# Side-chain replacements in a minibinder against 7,8-dihydroneopterin aldolase

The target was 7,8-dihydroneopterin aldolase from *Mariprofundus erugo*.

Target sequence: MIEGLEIATVIGIYDWERDIQQRIRLDIEMLWDISKAAASDDIRDALDYHAITTRLLEYVESASFGLIESLAEGCAGIILNEFSVPWLRLKLSKPLPDLGMKHAAIVIERGVLPG

Starting binder: GPPDESSRLPEFEARSTDAKDGVTVTARLVREDDGDVTLTITKTRGNDTRTYEYEGTPRAVLAVVDNFPAVDPFAAAALPVLPALRERLEYLLQ

Modelled complex:
């Protein structure tokens, strides 16, 4: 699980948001079949959280989406497709500690949750 | 024992399903102790589930509702619940 990953990016549809970087937070739950790594004691069969985190930092820092769901889908796609993670739940939070709004967030679930 | 879940009952909860696209939207509004509200919108199509969360004053959250169709390409599935949700938020602005 990745919790509290904060990354600066350009995010939002309003004109003032296009000109600044804002910190977003990612919280990501991922399933991985640990039985193969446990049986083999081989790190190549384990999920590489450091590689995932590095890739997400690179992707998000270079992004300039308007919609938080677009950024969230991009992050989820990277994990599912580039790291072959079978299922994830991803929360992307955009804290807005100004007049009246505390935060906006999206939660997506993708893949097949083994039963 | 007596349930405390009644203190967590939503100010508003509604569900809409668009049979044409198979999209189900659930909107849930909860009033927080500080007078803020949390709006949760869950959209489901098959195994594709998206949950949006907006927390703030009723006025700030109402602004999200008013702009929702412009910022979300799946807003059509939410259209049937938006008038009642908007009316409840307006009531809370009193």
């Amino acid at each position: 699980m990745i919790e509290g990953l904060e990354i600066a990016t350009v995010i939002g549809i309003y004109d003032w948001e296009r000109d600044i970087q804002q910190r977003i937070r990612l919280d990501i739950e991922m399933l991985w079949d640990i039985s193969k790594a446990a049986a083999s004691d081989d790190i190549r069969d384990a999920l590489d959280y450091h590689a995932i985190t590095t890739r997400l930092l690179e992707y998000v820092e270079s992004a300039s989406f308007g919609l938080i769901e677009s950024l969230a889908e991009g992050c989820a796609g990277i994990i599912l497709n580039e790291f072959s993670v079978p299922w994830l739940r991803l929360k992307l939070s955009k804290p807005l500690p100004d007049l009246g709004m505390k935060h906006a967030a999206i939660v997506i679930e993708r893949g097949v949750l083994p039963g | 024992g007596p349930p405390d879940e009644s203190s967590r009952l939503p100010e508003f909860e509604a569900r809409s399903t668009d049979a044409k696209d198979g999209v189900t939207v659930t909107a849930r509004l909860v009033r927080e102790d500080d007078g803020d509200v949390t709006l949760t919108i869950t959209k489901t199509r098959g195994n594709d589930t998206r949950t949006y969360e907006y927390e703030g004053t009723p006025r700030a959250v109402l602004a999200v509702v008013d702009n929702f169709p412009a910022v979300d390409p799946f807003a059509a599935a939410a259209l049937p619940v938006l008038p009642a949700l908007r009316e409840r938020l307006e009531y809370l602005l009193q």

Every structure and outcome here came from a model prediction, not an experiment.

## Mutant 1: positions 57 and 71

Incorporating histidine in place of Thr57 and leucine in place of Val71 left the binder's predicted affinity about the same. Thr57 had packed against target Gly100 and made a backbone hydrogen bond to it, whereas histidine only grazed it. Leucine lost Val71's faint contact with target Ile13 and Leu67. Neither replacement was kept.

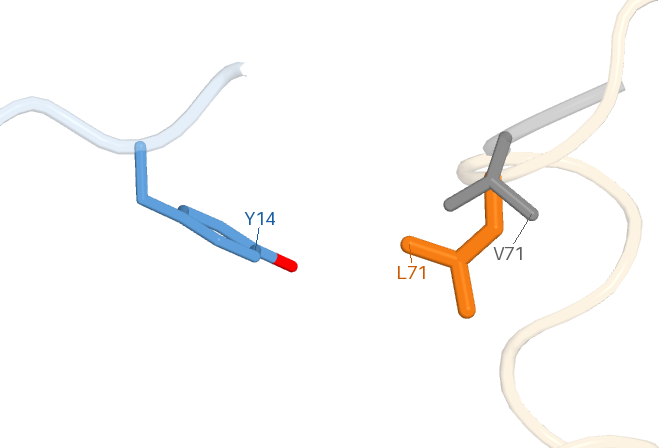
Leucine in place of Val71 near target Tyr14, with the old binder overlaid on the new pose, the old side chain gray, the new one orange and target residues blue. In every panel, a dashed line is a polar contact in that particular model; the description keeps to bonds found in a majority of the models.

## Mutant 2: position 61

With alanine in place of Val61, predicted binding suffered, and the model could not place the binder reliably. Val61, in the binder's first helix, had only brushed target Met101. That hardly explained the loss, though valine may also have supported the binder's own fold.

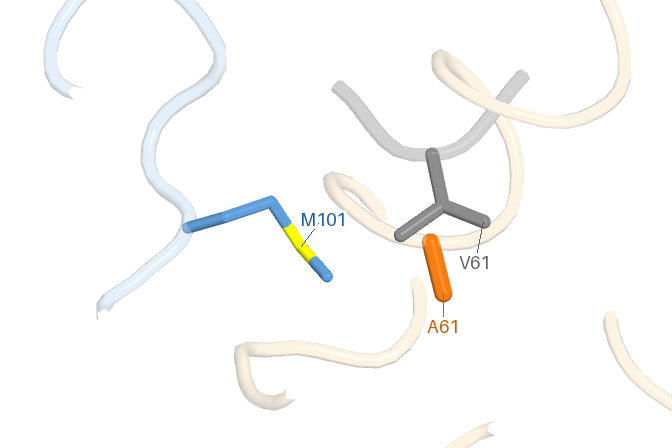
Alanine in place of Val61, with target Met101.

## Mutant 3: positions 47 and 53

Next to the working design, the mutant with serine in place of Asn47 and aspartate in place of Glu53 was predicted to bind worse, with no dependable pose. Asn47 had made little contact, but Glu53, on the binder's fourth strand, had a salt bridge to target Lys91 and a hydrogen bond to His103. The shorter acid may have fallen short of them, although the replacements were not separated.

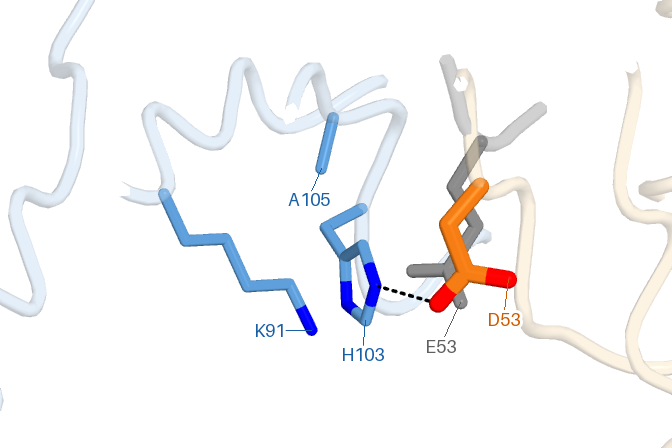
Aspartate in place of Glu53, with target Lys91, His103 and Ala105.

## Mutant 4: position 60

When glutamate was put in place of Ala60, modelled binding weakened and the pose became uncertain. Ala60, in the first helix, had nestled against target Gly100 and Met101. That loop probably left little room for a longer, charged side chain.

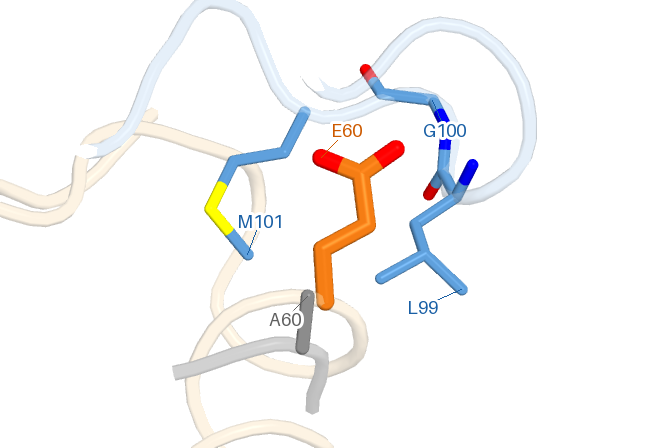
Glutamate in place of Ala60, with target Leu99, Gly100 and Met101.

## Mutant 5: position 50

All told, the mutant with lysine in place of Arg50 was predicted to bind more strongly. From the fourth strand, arginine had paired with target Glu73 and packed on Ile108. Lysine gave up that packing but formed salt bridges with both Glu69 and Glu73, while still lying near the target's positive Arg110. Its flexible chain and compact charge may have suited this acidic helix face better. This became the working design.

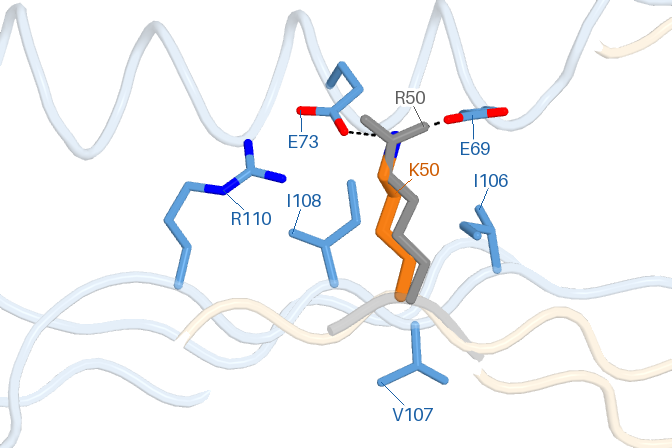
Lysine in place of Arg50, with target Glu69, Glu73, Ile108 and Arg110.

## Mutant 6: position 34

Incorporating threonine in place of Asp34 made no real difference to computed affinity. This binder loop lost its salt bridge to target Lys102, perhaps harmlessly because the binder's Asp36 and Glu55 also paired with that lysine. Asp34 stayed.

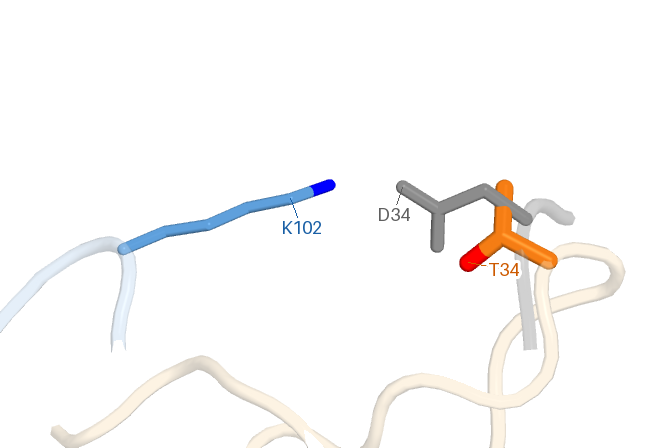
Threonine in place of Asp34, with target Lys102.

## Mutant 7: positions 34 and 53

As for glutamate in place of Asp34 and tryptophan in place of Glu53, predicted binding suffered. The salt bridges to target Lys102 and Lys91 both disappeared, while tryptophan packed on His103 and Ala105. Since mutant 6 had tolerated losing the first bridge, position 53 was the likelier cause.

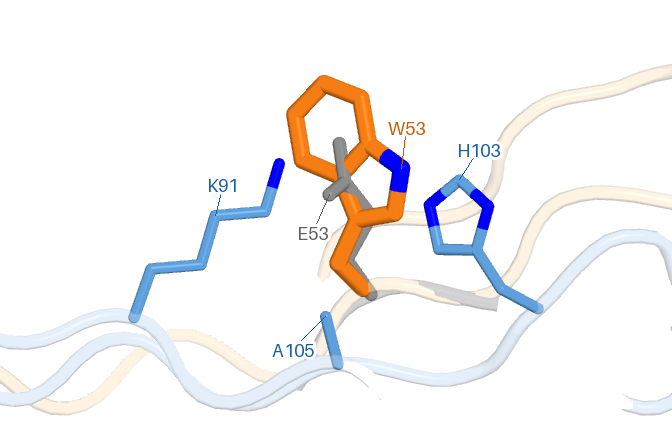
Tryptophan in place of Glu53, with target Lys91, His103 and Ala105.

## Mutant 8: position 53

Next to the working design, the mutant with valine in place of Glu53 bound worse in the model. Valine kept the backbone hydrogen bond to target Ala105 and packed against it, but could not pair with Lys91. The binder's Lys50 also stopped packing on target Glu69. This single replacement suggested that charge mattered more at 53 than nonpolar contact.

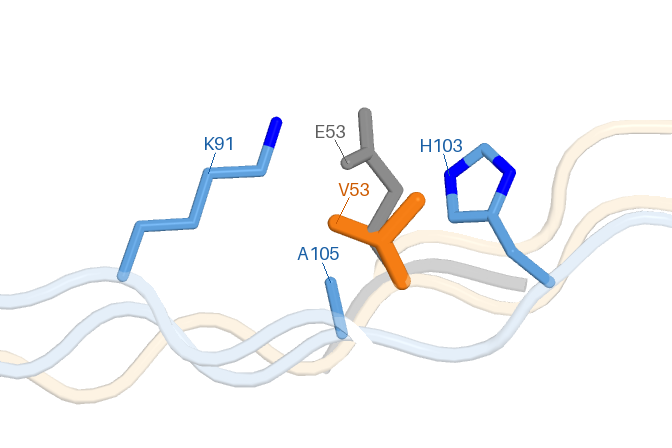
Valine in place of Glu53, with target Lys91, His103 and Ala105.

## Mutant 9: positions 48 and 49

When leucine went in place of Asp48 and lysine in place of Thr49, predicted binding weakened. Asp48's salt bridge to target Arg110 and Thr49's backbone hydrogen bond to Glu109 both vanished, and the binder's Lys50 lost target Glu69. This end of the fourth strand seemed to have loosened, through either replacement or both.

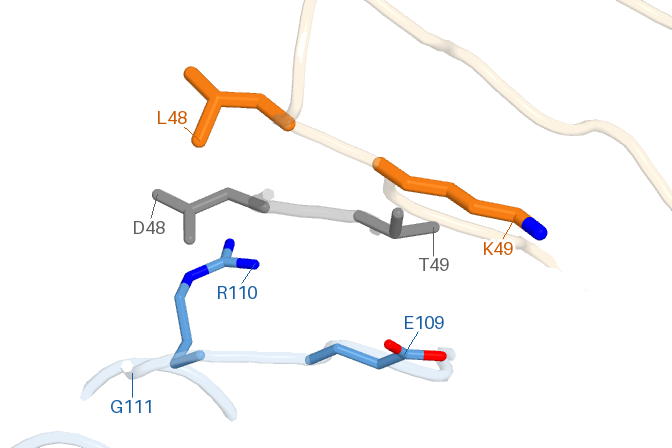
Leucine in place of Asp48 and lysine in place of Thr49, with target Glu109, Arg110 and Gly111.

## Mutant 10: positions 50 and 64

All told, methionine in place of Lys50 with isoleucine in place of Val64 gave weaker predicted binding. Methionine traded the salt bridges to target Glu69 and Glu73 for packing on Ile106 and Ile108. Isoleucine, in the first helix, met target Met101 more fully than valine had. The extra hydrophobic contact apparently did not make up for the missing charge.

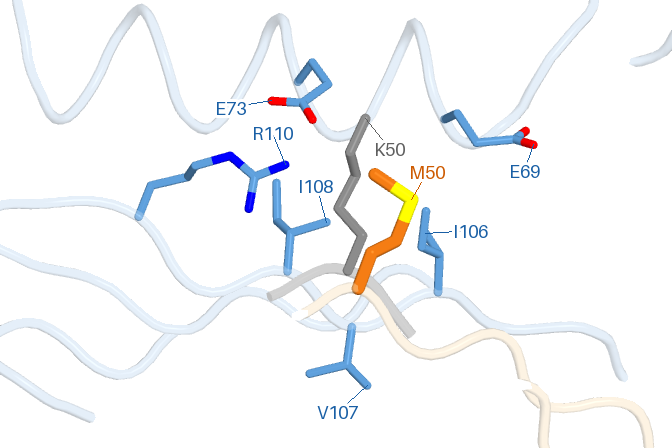
Methionine in place of Lys50, with target Glu69, Glu73, Ile106 and Ile108.

## Mutant 11: position 60

Incorporating valine in place of Ala60 sharply reduced predicted affinity. Valine still packed on target Met101 but no longer on Gly100, and the binder's Thr57 lost its hold on Gly100 too. New contact between binder Pro73 and target Leu67 did not compensate. Together with the glutamate result, this suggested that extra bulk at 60 pushed the target loop away.

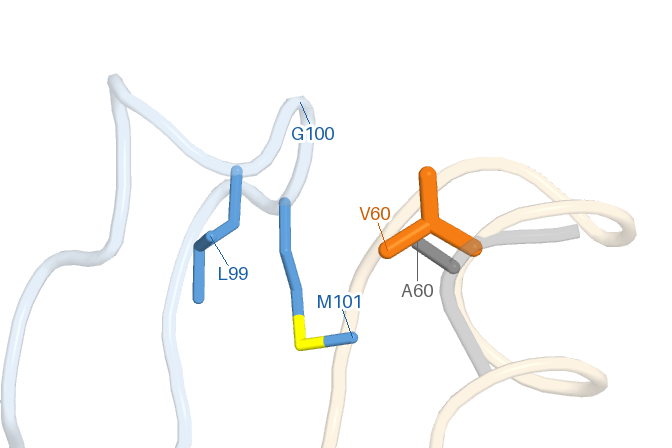
Valine in place of Ala60, with target Leu99, Gly100 and Met101.

## Mutant 12: position 50

With glutamine in place of Lys50, modelled binding suffered badly. Glutamine packed on target Ile106 but, being neutral, could not form salt bridges with Glu69 or Glu73. Length and polarity were apparently no substitute for a positive charge.

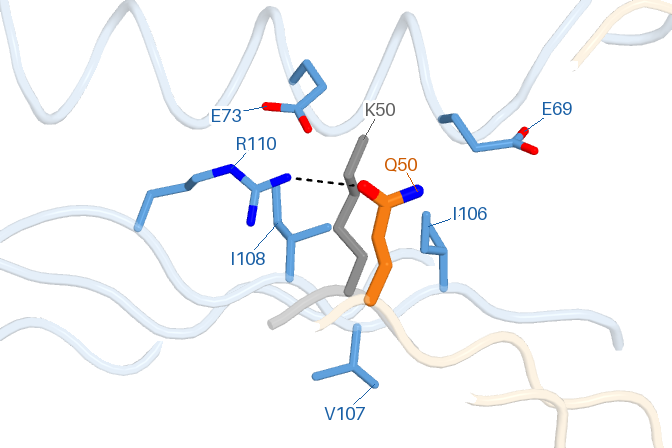
Glutamine in place of Lys50, with target Glu69, Glu73 and Ile106.

## Mutant 13: position 55

Next to the working design, the mutant with valine in place of Glu55 was predicted to bind about equally well. It lost a salt bridge to target Lys102 but kept the backbone hydrogen bonds to Lys102 and His103 and packed on both. This strand position seemed to depend more on its backbone than its charge. Glu55 stayed.

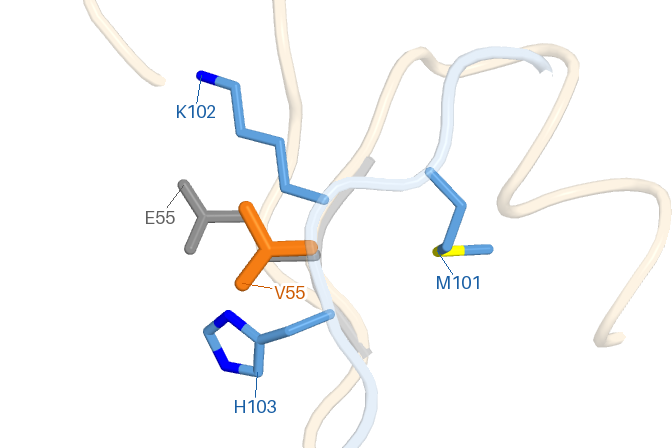
Valine in place of Glu55, with target Met101, Lys102 and His103.

## Mutant 14: position 54

When arginine was put in place of Tyr54, predicted binding strengthened greatly. Tyrosine, on the fourth strand, had packed on target Ala104. Arginine kept that contact, added Met101 and formed a salt bridge with Glu69, probably because its long chain could pack while its tip reached the acid.

The binder's Lys50 lost Glu69 and Tyr52 lost a hydrogen bond to it, while Pro73 settled against target Leu67 and Glu69. This became the working design.

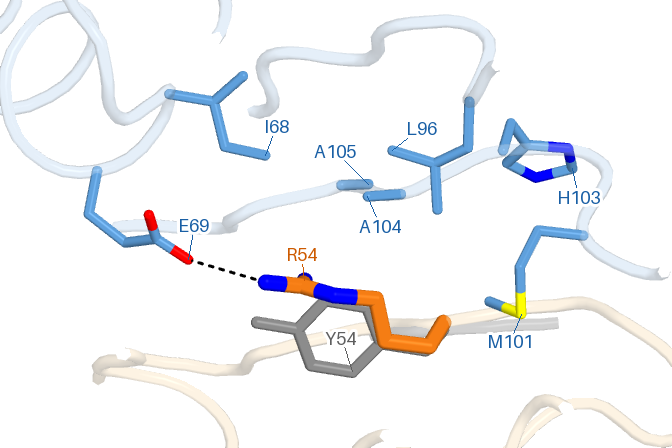
Arginine in place of Tyr54, with target Glu69, Met101 and Ala104.

## Mutant 15: position 47

All told, the mutant with aspartate in place of Asn47 bound much the same in the model. Like asparagine, it merely skimmed the target around Glu109 and Gly111. Binder Asp48 gained a salt bridge to target Arg110, perhaps offset by binder Asp72 nearing the like-charged target Glu69 and by Val64 leaving target Met101. Aspartate was not adopted.

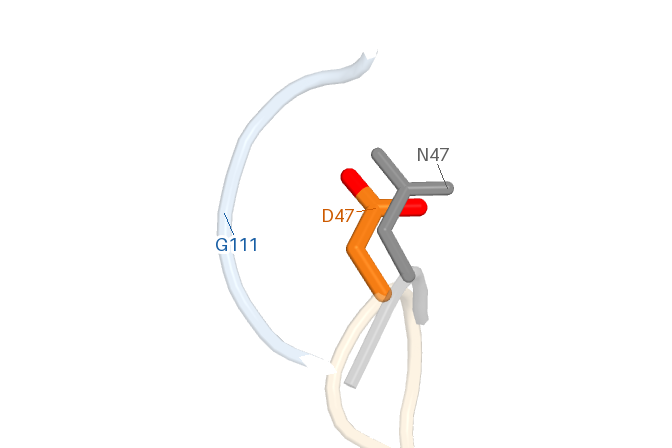
Aspartate in place of Asn47, with target Gly111.

## Mutant 16: positions 53 and 74

Incorporating aspartate in place of Glu53 and isoleucine in place of Phe74 greatly reduced computed affinity. Aspartate held on to target Ala105 but lost Lys91 and His103, suggesting that length mattered as well as charge. Position 74, in the binder's second helix, had no lasting target contact either way, though an effect on the fold could not be excluded.

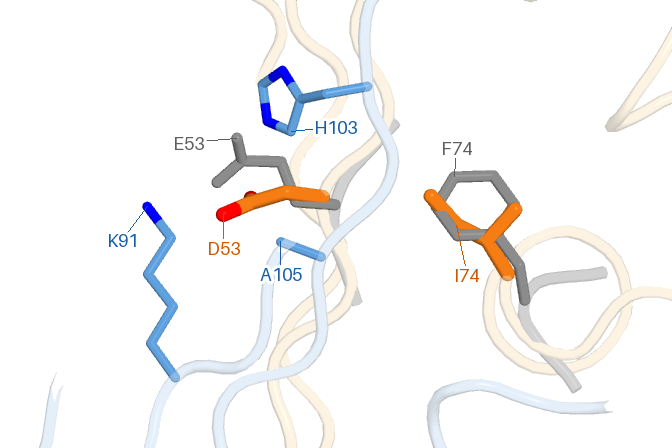
Aspartate in place of Glu53, with target Lys91, His103 and Ala105.

## Mutant 17: positions 47 and 49

As for tyrosine in place of Asn47 and isoleucine in place of Thr49, predicted binding improved. Tyrosine reached from its loop to pack on target Val112, where asparagine had made only glancing contacts nearby. Isoleucine, a good strand former, kept the backbone hydrogen bond to target Glu109 and added packing against it.

Binder Asp48 gained its salt bridge to target Arg110, while Glu55 and Val64 lost some contact with target His103 and Met101, respectively. Neither replacement could be credited alone, and both entered the working design.

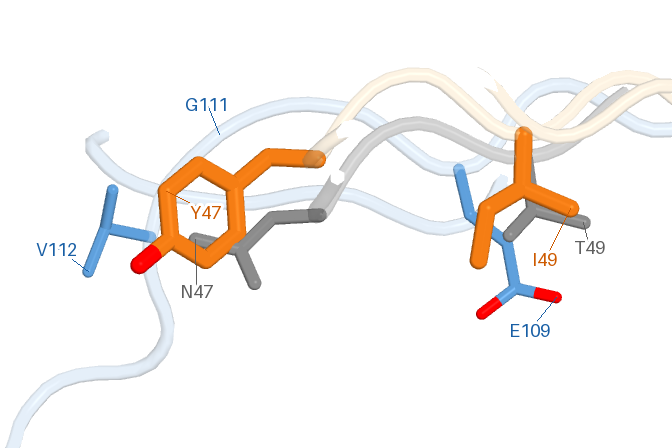
Tyrosine in place of Asn47 and isoleucine in place of Thr49, with target Glu109, Gly111 and Val112.

## Mutant 18: position 50

Next to the working design, the mutant with arginine in place of Lys50 was predicted to bind worse. Both residues paired with target Glu73, but arginine lost the packing on Ile108 and brought its charge near Arg110. Lysine was thus favored even without reaching Glu69, perhaps because it fit more easily between the target's helix and strand.

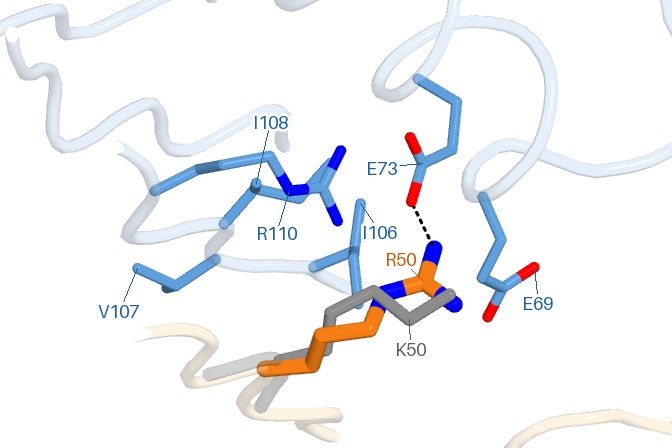
Arginine in place of Lys50, with target Glu73, Ile108 and Arg110.

## Mutant 19: positions 50 and 57

When arginine went in place of both Lys50 and Thr57, modelled binding weakened sharply. Arg50 again lost target Ile108 and sat near Arg110. Arg57 kept threonine's backbone hydrogen bond and packing with target Gly100. The drop exceeded that of Arg50 alone, suggesting an added cost at 57 that the contacts did not explain.

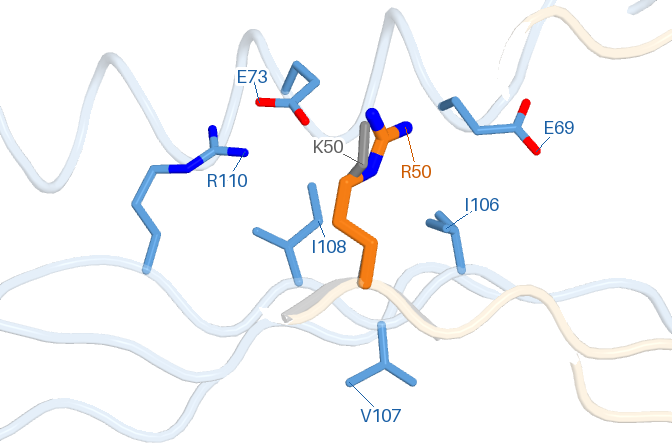
Arginine in place of Lys50, with target Glu69, Glu73, Ile108 and Arg110.

## The final design and what the target favored

The best design was mutant 17, carrying Tyr47, Ile49, Lys50 and Arg54. It was predicted to bind far better than the starting binder, with a confidently modelled interface.

Final binder: GPPDESSRLPEFEARSTDAKDGVTVTARLVREDDGDVTLTITKTRGYDIKTYEREGTPRAVLAVVDNFPAVDPFAAAALPVLPALRERLEYLLQ

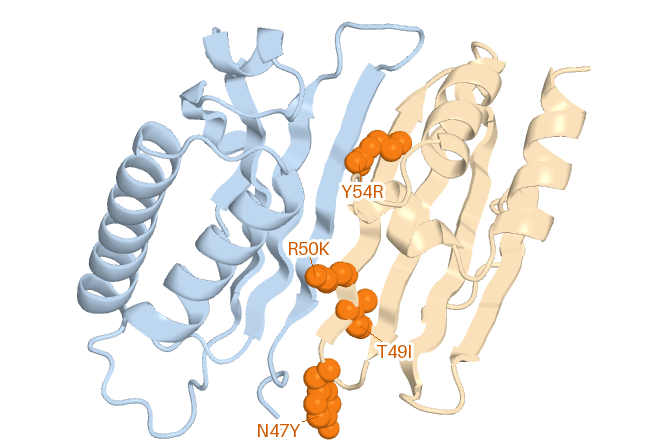
The final complex, with the target pale blue, the binder pale orange and the side chains that differ from the start as orange spheres.

The predictions favored a binder strand paired along the target's 102–109 strand, through backbone hydrogen bonds from binder positions 49, 51, 53 and 55. Along it, they favored lysine at 50 for target Glu73, glutamate at 53 for Lys91, and arginine at 54 for Glu69, Met101 and Ala104. Tyr47 and Ile49 together added packing at one end, beside Asp48's salt bridge to target Arg110. At the other, small Ala60 and nonpolar Val61 sat against the target's Gly100–Met101 loop.

The predictions disfavored extra bulk at 60, alanine at 61, a neutral residue or arginine at 50, and anything tried at 53 that lost target Lys91. They were more forgiving at 34 and 55, where either salt bridge to target Lys102 could be given up on its own.